Designing a minibinder against a C-type lectin domain

A phenylalanine on a helix marks the binding site of this target, a C-type lectin domain-containing protein from Gongylonema pulchrum. Every structure and outcome described here is a model's prediction, and none comes from experiment.

Target sequence: MDVRQGCRERNAIVAAPKDALQNAFIRKVYNSGVYGEEYRPYWIGVRKINGTWMIPVKDEPFGYTPVTFTNWGPSQPDGCCWNDVTCVVVNRRNYLGEWDDQGCNSYVGYAGAVCQKQPL

Starting minibinder, 71 residues: KKILKEMKVGNVKITVEDDDDPNYKEVHLLREDDGDEYIIPVPDDELDDYLKNLLKFLEEEAEEEEEEEEQ

Structure prediction before any mutation:
């Protein structure tokens, strides 16, 4: 997904919510005004690593820890329907802020992302 | 990068900066209570509407947080 490189060029990573408040905040930041009330899909930084869904940690470069918060949509994650379904897109099937697992290199409309700065 | 605007709503500081792509601006949000910082590129011709809606959301969020603290 191109959004990781875009965030890296800004010295950031793709934003990943660690709780429901961050999940709602990231959603509103992404969908404010520019995209109207359409609630376009967007990528988040949660990744599946060695079979476990992981979230980046701020205190370690390139570090991940297992998620404690998820917002999977109905029947998700389902591992469908291509190889390497290890990324997460939000609002893929509706506008409710729900997560869907997705291939990291698959095409998802005009999906972008919010970036988040890591501490140096 | 040149900072074009600065504003603050509740505990969120917002800055607008130039993006490397001249068709976009970067909107930076810093949550001062925990230090989280977010960046989103916004098309230049949509920036004013984006900021209007973002500020409205942040004002509503700040009001909701005050109500929760009372409970």
């Amino acid at each position: 997904m191109d959004v990781r490189q875009g965030c890296r060029e800004r010295n950031a990573i793709v934003a990943a919510p660690k709780d429901a408040l961050q999940n709602a905040f990231i959603r509103k930041v992404y969908n404010s005004g520019v995209y109207g009330e359409e609630y376009r899909p967007y990528w988040i930084g949660v990744r599946k690593i060695n079979g476990t869904w992981m979230i980046p940690v701020k205190d370690e470069p390139f570090g991940y820890t297992p998620v404690t918060f998820t917002n999977w949509g109905p029947s998700q994650p389902d591992g469908c329907c291509w190889n390497d379904v290890t990324c997460v897109v939000v609002n893929r099937r509706n506008y409710l802020g729900e997560w869907d697992d997705q291939g990291c290199n698959s095409y998802v409309g005009y999906a972008g992302a919010v970036c988040q700065k890591q501490p140096l | 990068k040149k900072i074009l605007k600065e504003m603050k709503v509740g505990n969120v500081k917002i800055t607008v900066e130039d993006d490397d792509d001249p068709n976009y601006k970067e909107v930076h949000l810093l949550r001062e209570d925990d230090g989280d910082e977010y960046i989103i590129p916004v098309p230049d011709d949509e920036l004013d509407d984006y900021l209007k809606n973002l500020l409205k959301f942040l004002e509503e969020e700040a009001e909701e947080e005050e109500e929760e603290e009372e409970q």

That phenylalanine is target Phe25, initially surrounded by the binder's Arg31, Tyr38, Phe57 and Leu58. Beside it, the binder's fourth strand pairs with a target strand, through backbone hydrogen bonds from Glu37 and Ile39 to target Lys117 and Cys115, respectively. The binder's Asp19 and Glu26 form salt bridges with target Arg10.

Each variant is built on and compared with the best design so far, called the reference. Residues belong to the binder unless identified as the target's.

Variant 1. Introducing p.Asp19Thr + p.Leu29Tyr + p.Asp36Glu + p.Asp49Met lowers predicted affinity. Loop position 19 loses its salt bridge to target Arg10, and Leu58 leaves target Phe25. Glu36 trades a hydrogen bond with target Gln22 for one with target Gln116 and a salt bridge to target Lys18, apparently too little compensation. Tyr29, like the leucine, rests on target Val29.

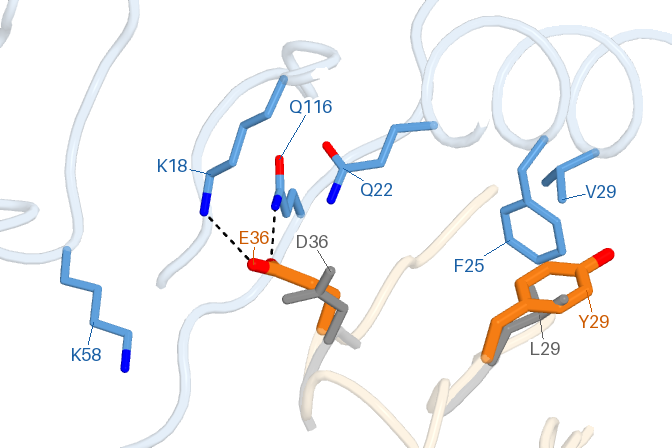
Close-up of p.Asp36Glu + p.Leu29Tyr, with old side chains gray, new ones orange, and target residues including Lys18, Val29 and Gln116 blue. Throughout, dashed lines are the polar contacts of just the one model drawn; the discussion ignores those that don't recur across predictions.

Variant 2. Consider p.Asp36Arg + p.Tyr38Leu + p.Ile39Trp + p.Phe57Glu, which is predicted to worsen binding greatly. The binder cannot be placed reliably, so its new contacts are unknown. In the reference, Tyr38 and Phe57 both cover target Phe25, and removing both rings plausibly undermines this hydrophobic centre.

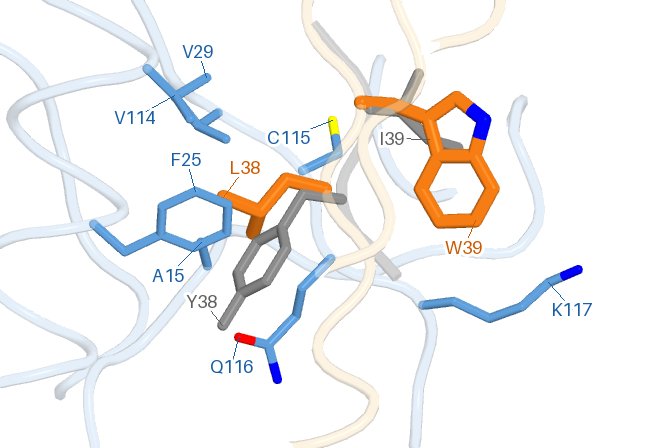
p.Tyr38Leu + p.Ile39Trp with target Phe25, Val114 and Cys115.

Variant 3. If the binder is given p.Asp36Tyr + p.Pro41Val + p.Glu70Ala, it is expected to bind better. On the fourth strand, Asp36 offers a hydrogen bond to target Gln22, whereas Tyr36 lies against target Lys18, Gln22, Gln116, Gln118 and Pro119. Even polar side chains have methylene groups on which a ring can rest. Val41 also settles onto target Arg10, which proline only grazes, while Ala70 makes no lasting contact. All three replacements enter the reference.

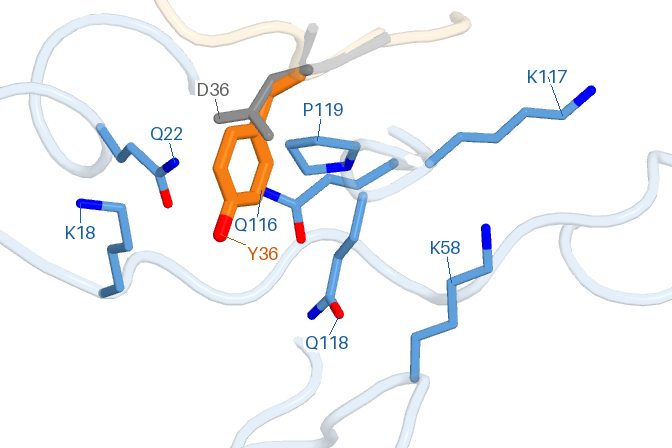
p.Asp36Tyr with target Lys18, Gln22, Gln116, Gln118 and Pro119.

Variant 4. Predicted binding with p.Asp19Tyr + p.Tyr36Trp + p.Tyr50His worsens. Tyr19 touches target Arg10 but cannot pair with its charge, and Val41 loses that arginine. Trp36 gives up target Gln22 for target Lys117, while His50 preserves the tyrosine's contacts. The cost therefore probably lies at position 19, position 36 or both.

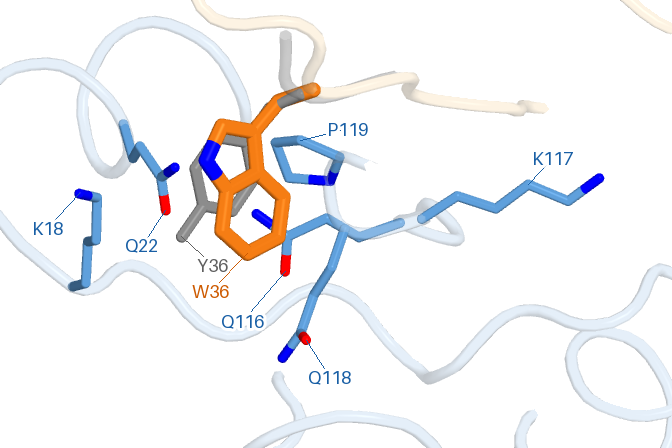
p.Tyr36Trp with target Lys18, Gln22 and Lys117.

Variant 5. The bottom line on p.Asp19Glu + p.Tyr36Phe + p.Glu37Asn + p.Ile39Met is poorer predicted binding. Glu19 keeps the salt bridge, and Met39 adds packing against target Arg10 and Cys115. However, Phe36 no longer reaches target Gln118 and Pro119, and Asn37 retains only its backbone bond to target Lys117. Thinner coverage of that end of the site may explain the decline.

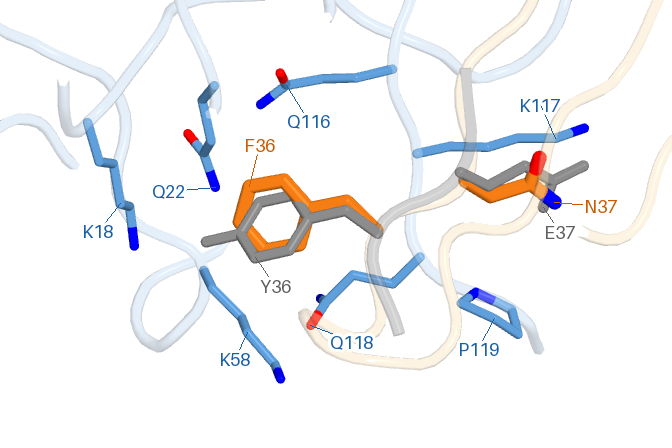
p.Tyr36Phe + p.Glu37Asn with target Lys117, Gln118 and Pro119.

Variant 6. Assessed with p.Asp19Gln + p.Gly35Glu + p.Glu37Leu + p.Glu46Met, the binder is predicted to underperform the reference. Glu35 gains a salt bridge to target Lys18, but Tyr36 loses target Lys18, Gln22 and Gln118, suggesting that the neighbours compete for space. Neutral Gln19 reduces the salt bridge with target Arg10 to a hydrogen bond. Leu37 preserves the strand pairing, and position 46 shifts from target Val34 to target Tyr35.

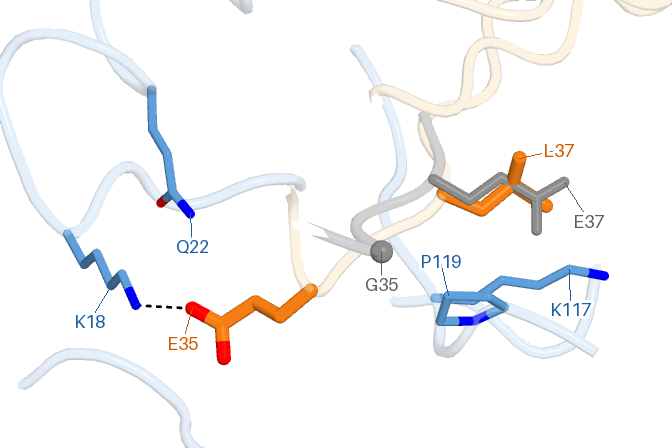
p.Gly35Glu + p.Glu37Leu with target Lys18, Gln22 and Lys117.

Variant 7. Introducing p.Glu32Leu + p.Leu47Phe + p.Glu61Trp raises predicted affinity. On the binder's helix, Glu61 has no stable partner, but Trp61 spreads across target Leu21, Ala24 and Phe25, a nonpolar patch suited to its broad indole ring. Val12 and Leu58 also close onto target Phe25. Leu32 and Phe47 stay off the interface, making the tryptophan the likeliest contributor, though it is not tested alone. All three are carried forward.

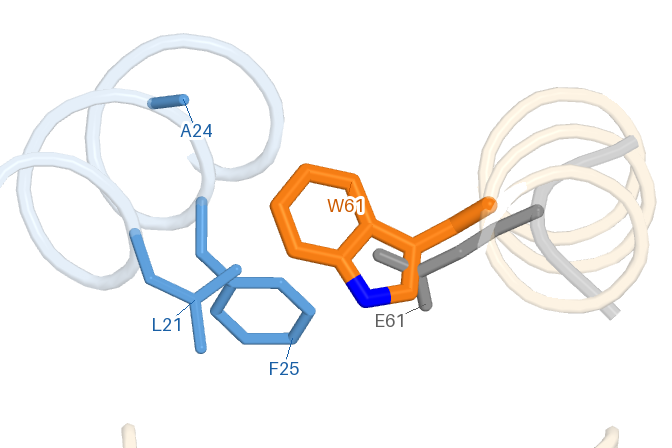
p.Glu61Trp with target Leu21, Ala24 and Phe25.

Variant 8. Consider p.Lys1Gly + p.Glu6Ile + p.Ile40Tyr + p.Asp44Asn, which improves modelled binding. Of these positions, only 40, on the fourth strand, steadily meets the target. Isoleucine there touches target Val29 and Tyr30, whereas tyrosine touches target Tyr30, Ala113 and Val114. The longer ring may better fill the space between the target's helix and loop. This variant becomes the reference.

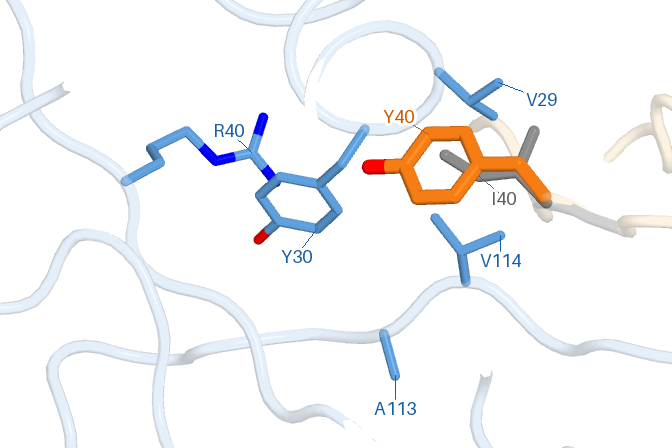
p.Ile40Tyr with target Val29, Tyr30, Ala113 and Val114.

Variant 9. If the binder is given p.Tyr36Asp + p.Tyr40Ile + p.Val41Pro + p.Trp61Glu, it is expected to bind far worse. Each replacement restores a starting residue. Asp36 has just a hydrogen bond to target Gln22, Ile40 loses target Ala113, and Glu61 merely brushes target Phe25, although Pro41 still meets target Arg10. The lost aromatic surface is the probable cause.

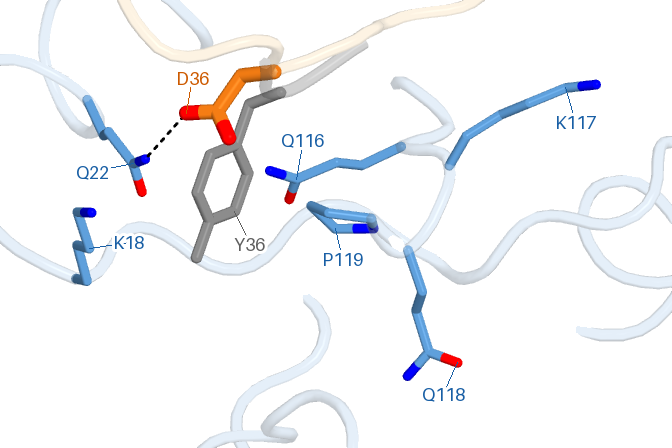
p.Tyr36Asp with target Lys18, Gln22 and Gln116.

Variant 10. Computed binding with p.Ile6Thr + p.Arg31Pro + p.Asp33Asn worsens. Positions 6 and 33 remain out of contact, and Pro31 touches target Phe25 as arginine does, so direct contacts explain little. Proline lacks a backbone amide hydrogen and may distort the third strand, which could be why Tyr36 loses target Lys18, Gln22 and Pro119.

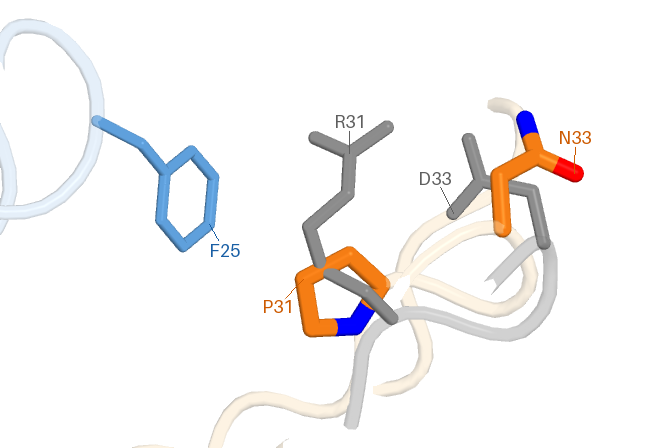
p.Arg31Pro + p.Asp33Asn with target Phe25.

Variant 11. The bottom line on p.Tyr36Glu + p.Ile39Trp + p.Tyr50His is much poorer predicted binding. Glu36 exchanges the ring's broad packing for a hydrogen bond to target Gln116, probably a major loss. Trp39 reaches target Cys7, but its neighbours Tyr40 and Val41 let go of target Ala113 and Arg10, respectively. At position 50, the hydrogen bond moves from the backbone of target Val29 to that of target Ser32.

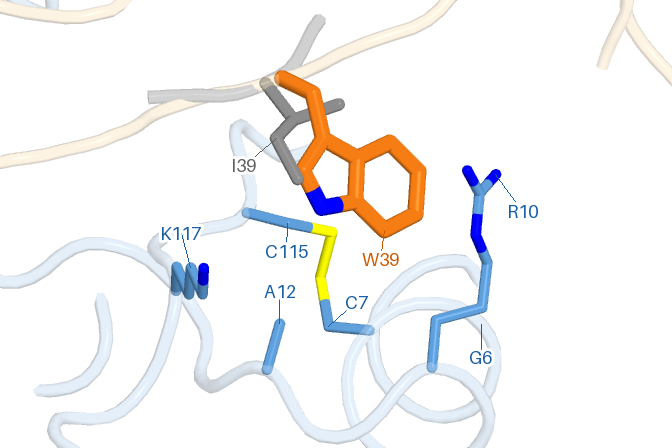
p.Ile39Trp with target Cys7, Arg10 and Cys115.

Variant 12. Assessed with p.Leu29Phe + p.Tyr50Arg + p.Leu54Phe + p.Phe57Met, the binder is predicted to perform like the reference. Phe29 picks up target Phe25 as Met57 leaves it. Phe54 covers target Ser32 and Gly33, while Arg50 bonds to the backbone of target Gly33 instead of target Val29. Elsewhere, Tyr40 loses target Ala113 and Val114. Gains and losses seem to cancel, and the reference stays.

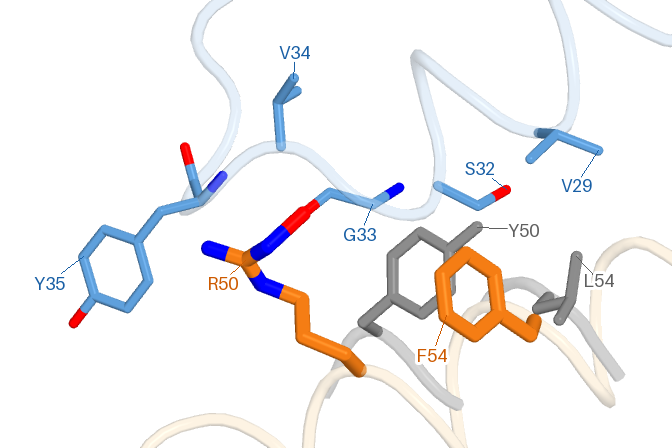
p.Tyr50Arg + p.Leu54Phe with target Val29, Ser32 and Gly33.

Variant 13. Introducing p.Tyr38Met + p.Tyr40Gln + p.Asn53Thr lowers predicted affinity. Met38 keeps target Phe25 and Val114 but loses target Ile26, Gln116 and the hydrogen bond to target Gln22. Gln40 retains only target Tyr30, and Thr53 drops the hydrogen bond to target Ser32. Flexible chains at 38 and 40 probably fill this surface less well than tyrosines.

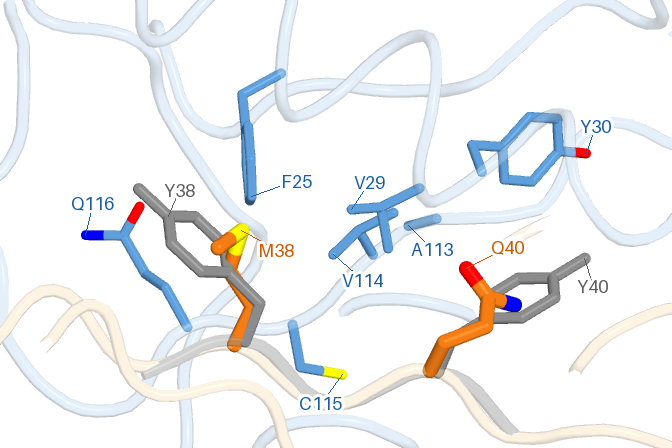
p.Tyr38Met + p.Tyr40Gln with target Phe25, Tyr30 and Val114.

Variant 14. Consider p.Tyr36Asp + p.Ile39Phe + p.Val41Phe + p.Tyr50Phe, which sharply worsens modelled binding. Phe39 reaches target Ala12 and Lys117, and Phe41 extends to target Met1, Val3 and Gly6. Yet Asp36 forfeits the tyrosine's packing, and Phe50, lacking a hydroxyl, cannot bond to the backbone of target Val29. The added surface apparently fails to offset these losses.

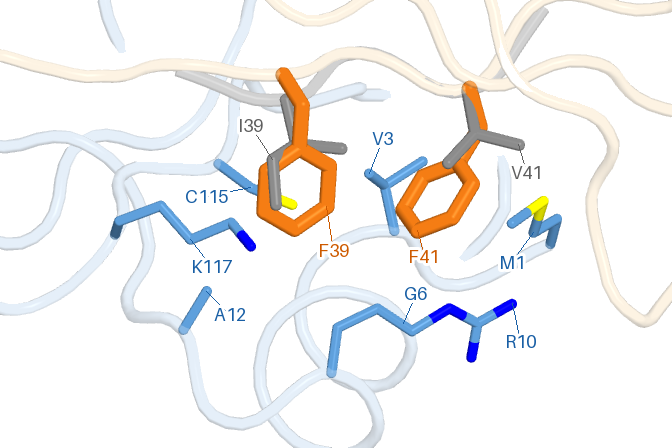
p.Ile39Phe + p.Val41Phe with target Met1, Val3, Arg10 and Cys115.

Variant 15. If the binder is given p.Asp19Tyr + p.Leu29Tyr + p.Tyr36Gly + p.Glu37Asp, it is expected to bind much worse. No dependable bound arrangement emerges, so any explanation is tentative. The replacements remove a charge facing target Arg10 and the ring at 36, and glycine and aspartate are both poor strand formers.

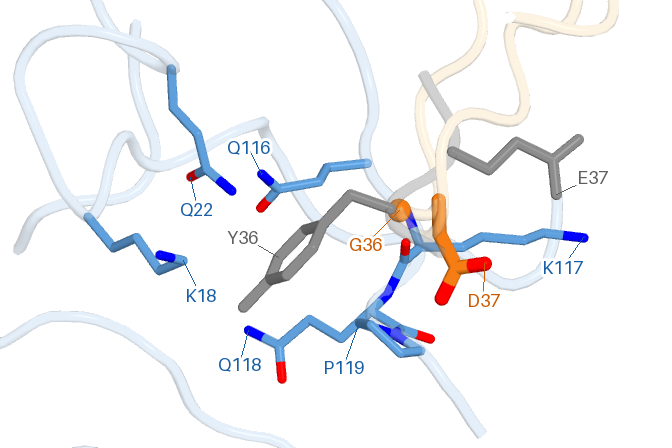
p.Tyr36Gly + p.Glu37Asp laid onto the reference's pose, with target Lys18, Gln116 and Lys117.

Variant 16. Predicted binding with p.Tyr36Ser + p.Ile39Gln + p.Trp61Tyr worsens greatly. Little Ser36 has no lasting target contact, and Tyr61 keeps target Phe25 but misses target Leu21 and Ala24. Gln39 maintains the backbone bond to target Cys115, which suggests that strand pairing cannot make up for lost side-chain packing.

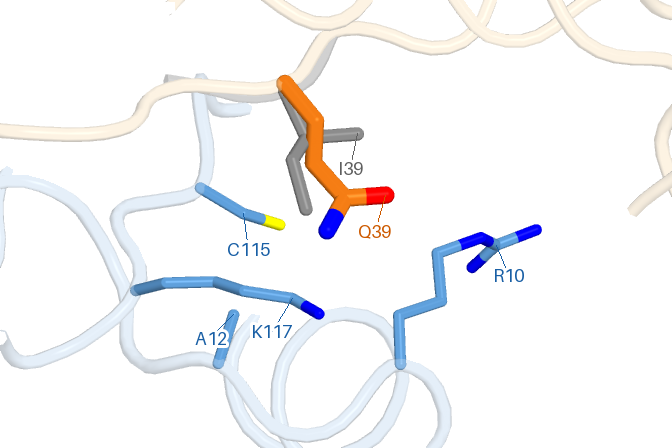
p.Ile39Gln with target Arg10, Ala12, Cys115 and Lys117.

Variant 17. The bottom line on p.Glu37Trp + p.Ile39Leu + p.Asn53Gly + p.Leu58Ile is poorer computed binding. Trp37, Leu39 and Ile58 all keep their predecessors' partners. Gly53, however, loses the hydrogen bond to the backbone of target Ser32 and may loosen the binder's helix, where Tyr50 slips off target Gly33. Tyr38 also loses its bond to target Gln22.

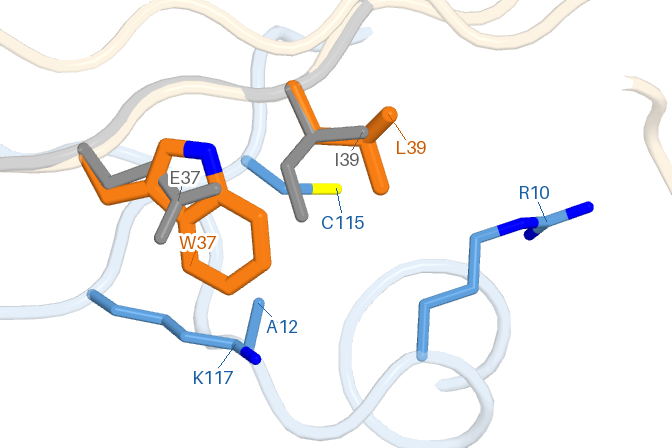
p.Ile39Leu + p.Glu37Trp with target Arg10, Cys115 and Lys117.

Variant 18. Assessed with p.Tyr36Asp + p.Val41Phe + p.Trp61Glu, the binder is predicted to fall far short of the reference. Asp36 trades its packing for a hydrogen bond to target Gln22 and a salt bridge to target Lys58, while Phe41 simply keeps target Arg10. Glu61 scarcely reaches target Phe25, and Leu58 loses it. Carboxylates, which are costly to bury, appear to be poor substitutes for the two rings.

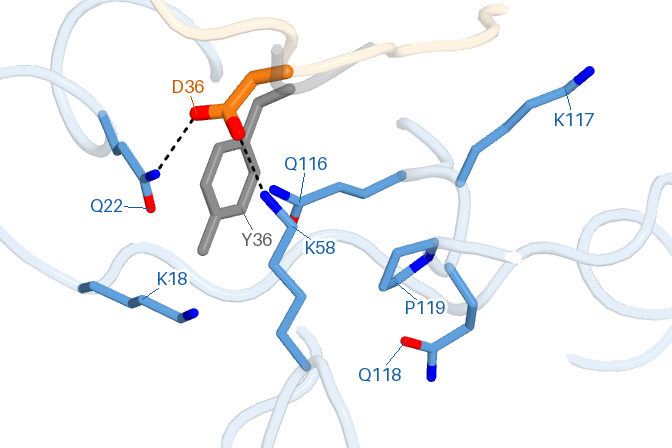
p.Tyr36Asp with target Lys18, Gln22 and Lys58.

The best design overall is variant 8, which includes the replacements from variants 3 and 7. It is predicted to bind far better than the start, with a confidently modelled interface.

Final sequence: GKILKIMKVGNVKITVEDDDDPNYKEVHLLRLDDGYEYIYVVPNDEFDDYLKNLLKFLEEWAEEEEEEEAQ

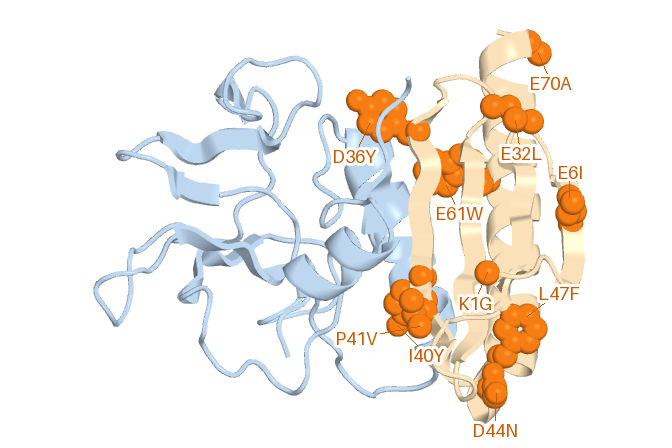
The whole final complex, with the target pale blue, the binder pale orange, and side chains that differ from the start as orange spheres.

The predictions favor a binder whose fourth strand pairs with target Cys115 and Lys117 and presents tyrosines at 36, 38 and 40. Tyr36 covers the patch around target Lys18 and Gln116, Tyr38 meets target Phe25 and Ile26, and Tyr40 spans target Tyr30, Ala113 and Val114. They also favor hydrophobic cover for target Phe25, with Trp61 extending to target Leu21 and Ala24. At the edges, the preferred design places acidic Asp19 and Glu26 and compact Val41 against target Arg10, while Tyr50 and Asn53 hydrogen-bond to the target's backbone.

The clearest thing to avoid is a small or acidic residue at 36: every variant exchanging Tyr36 for one is predicted to bind far worse, while those with other rings decline less. Shrinking Trp61, removing the charge at 19, replacing Ile39, and placing proline at 31 or glycine at 53 also accompany weaker predicted binding. Positions 29, 50, 54 and 57 tolerate at least one joint rearrangement. Because the replacements always come in groups, each single-position preference remains an inference.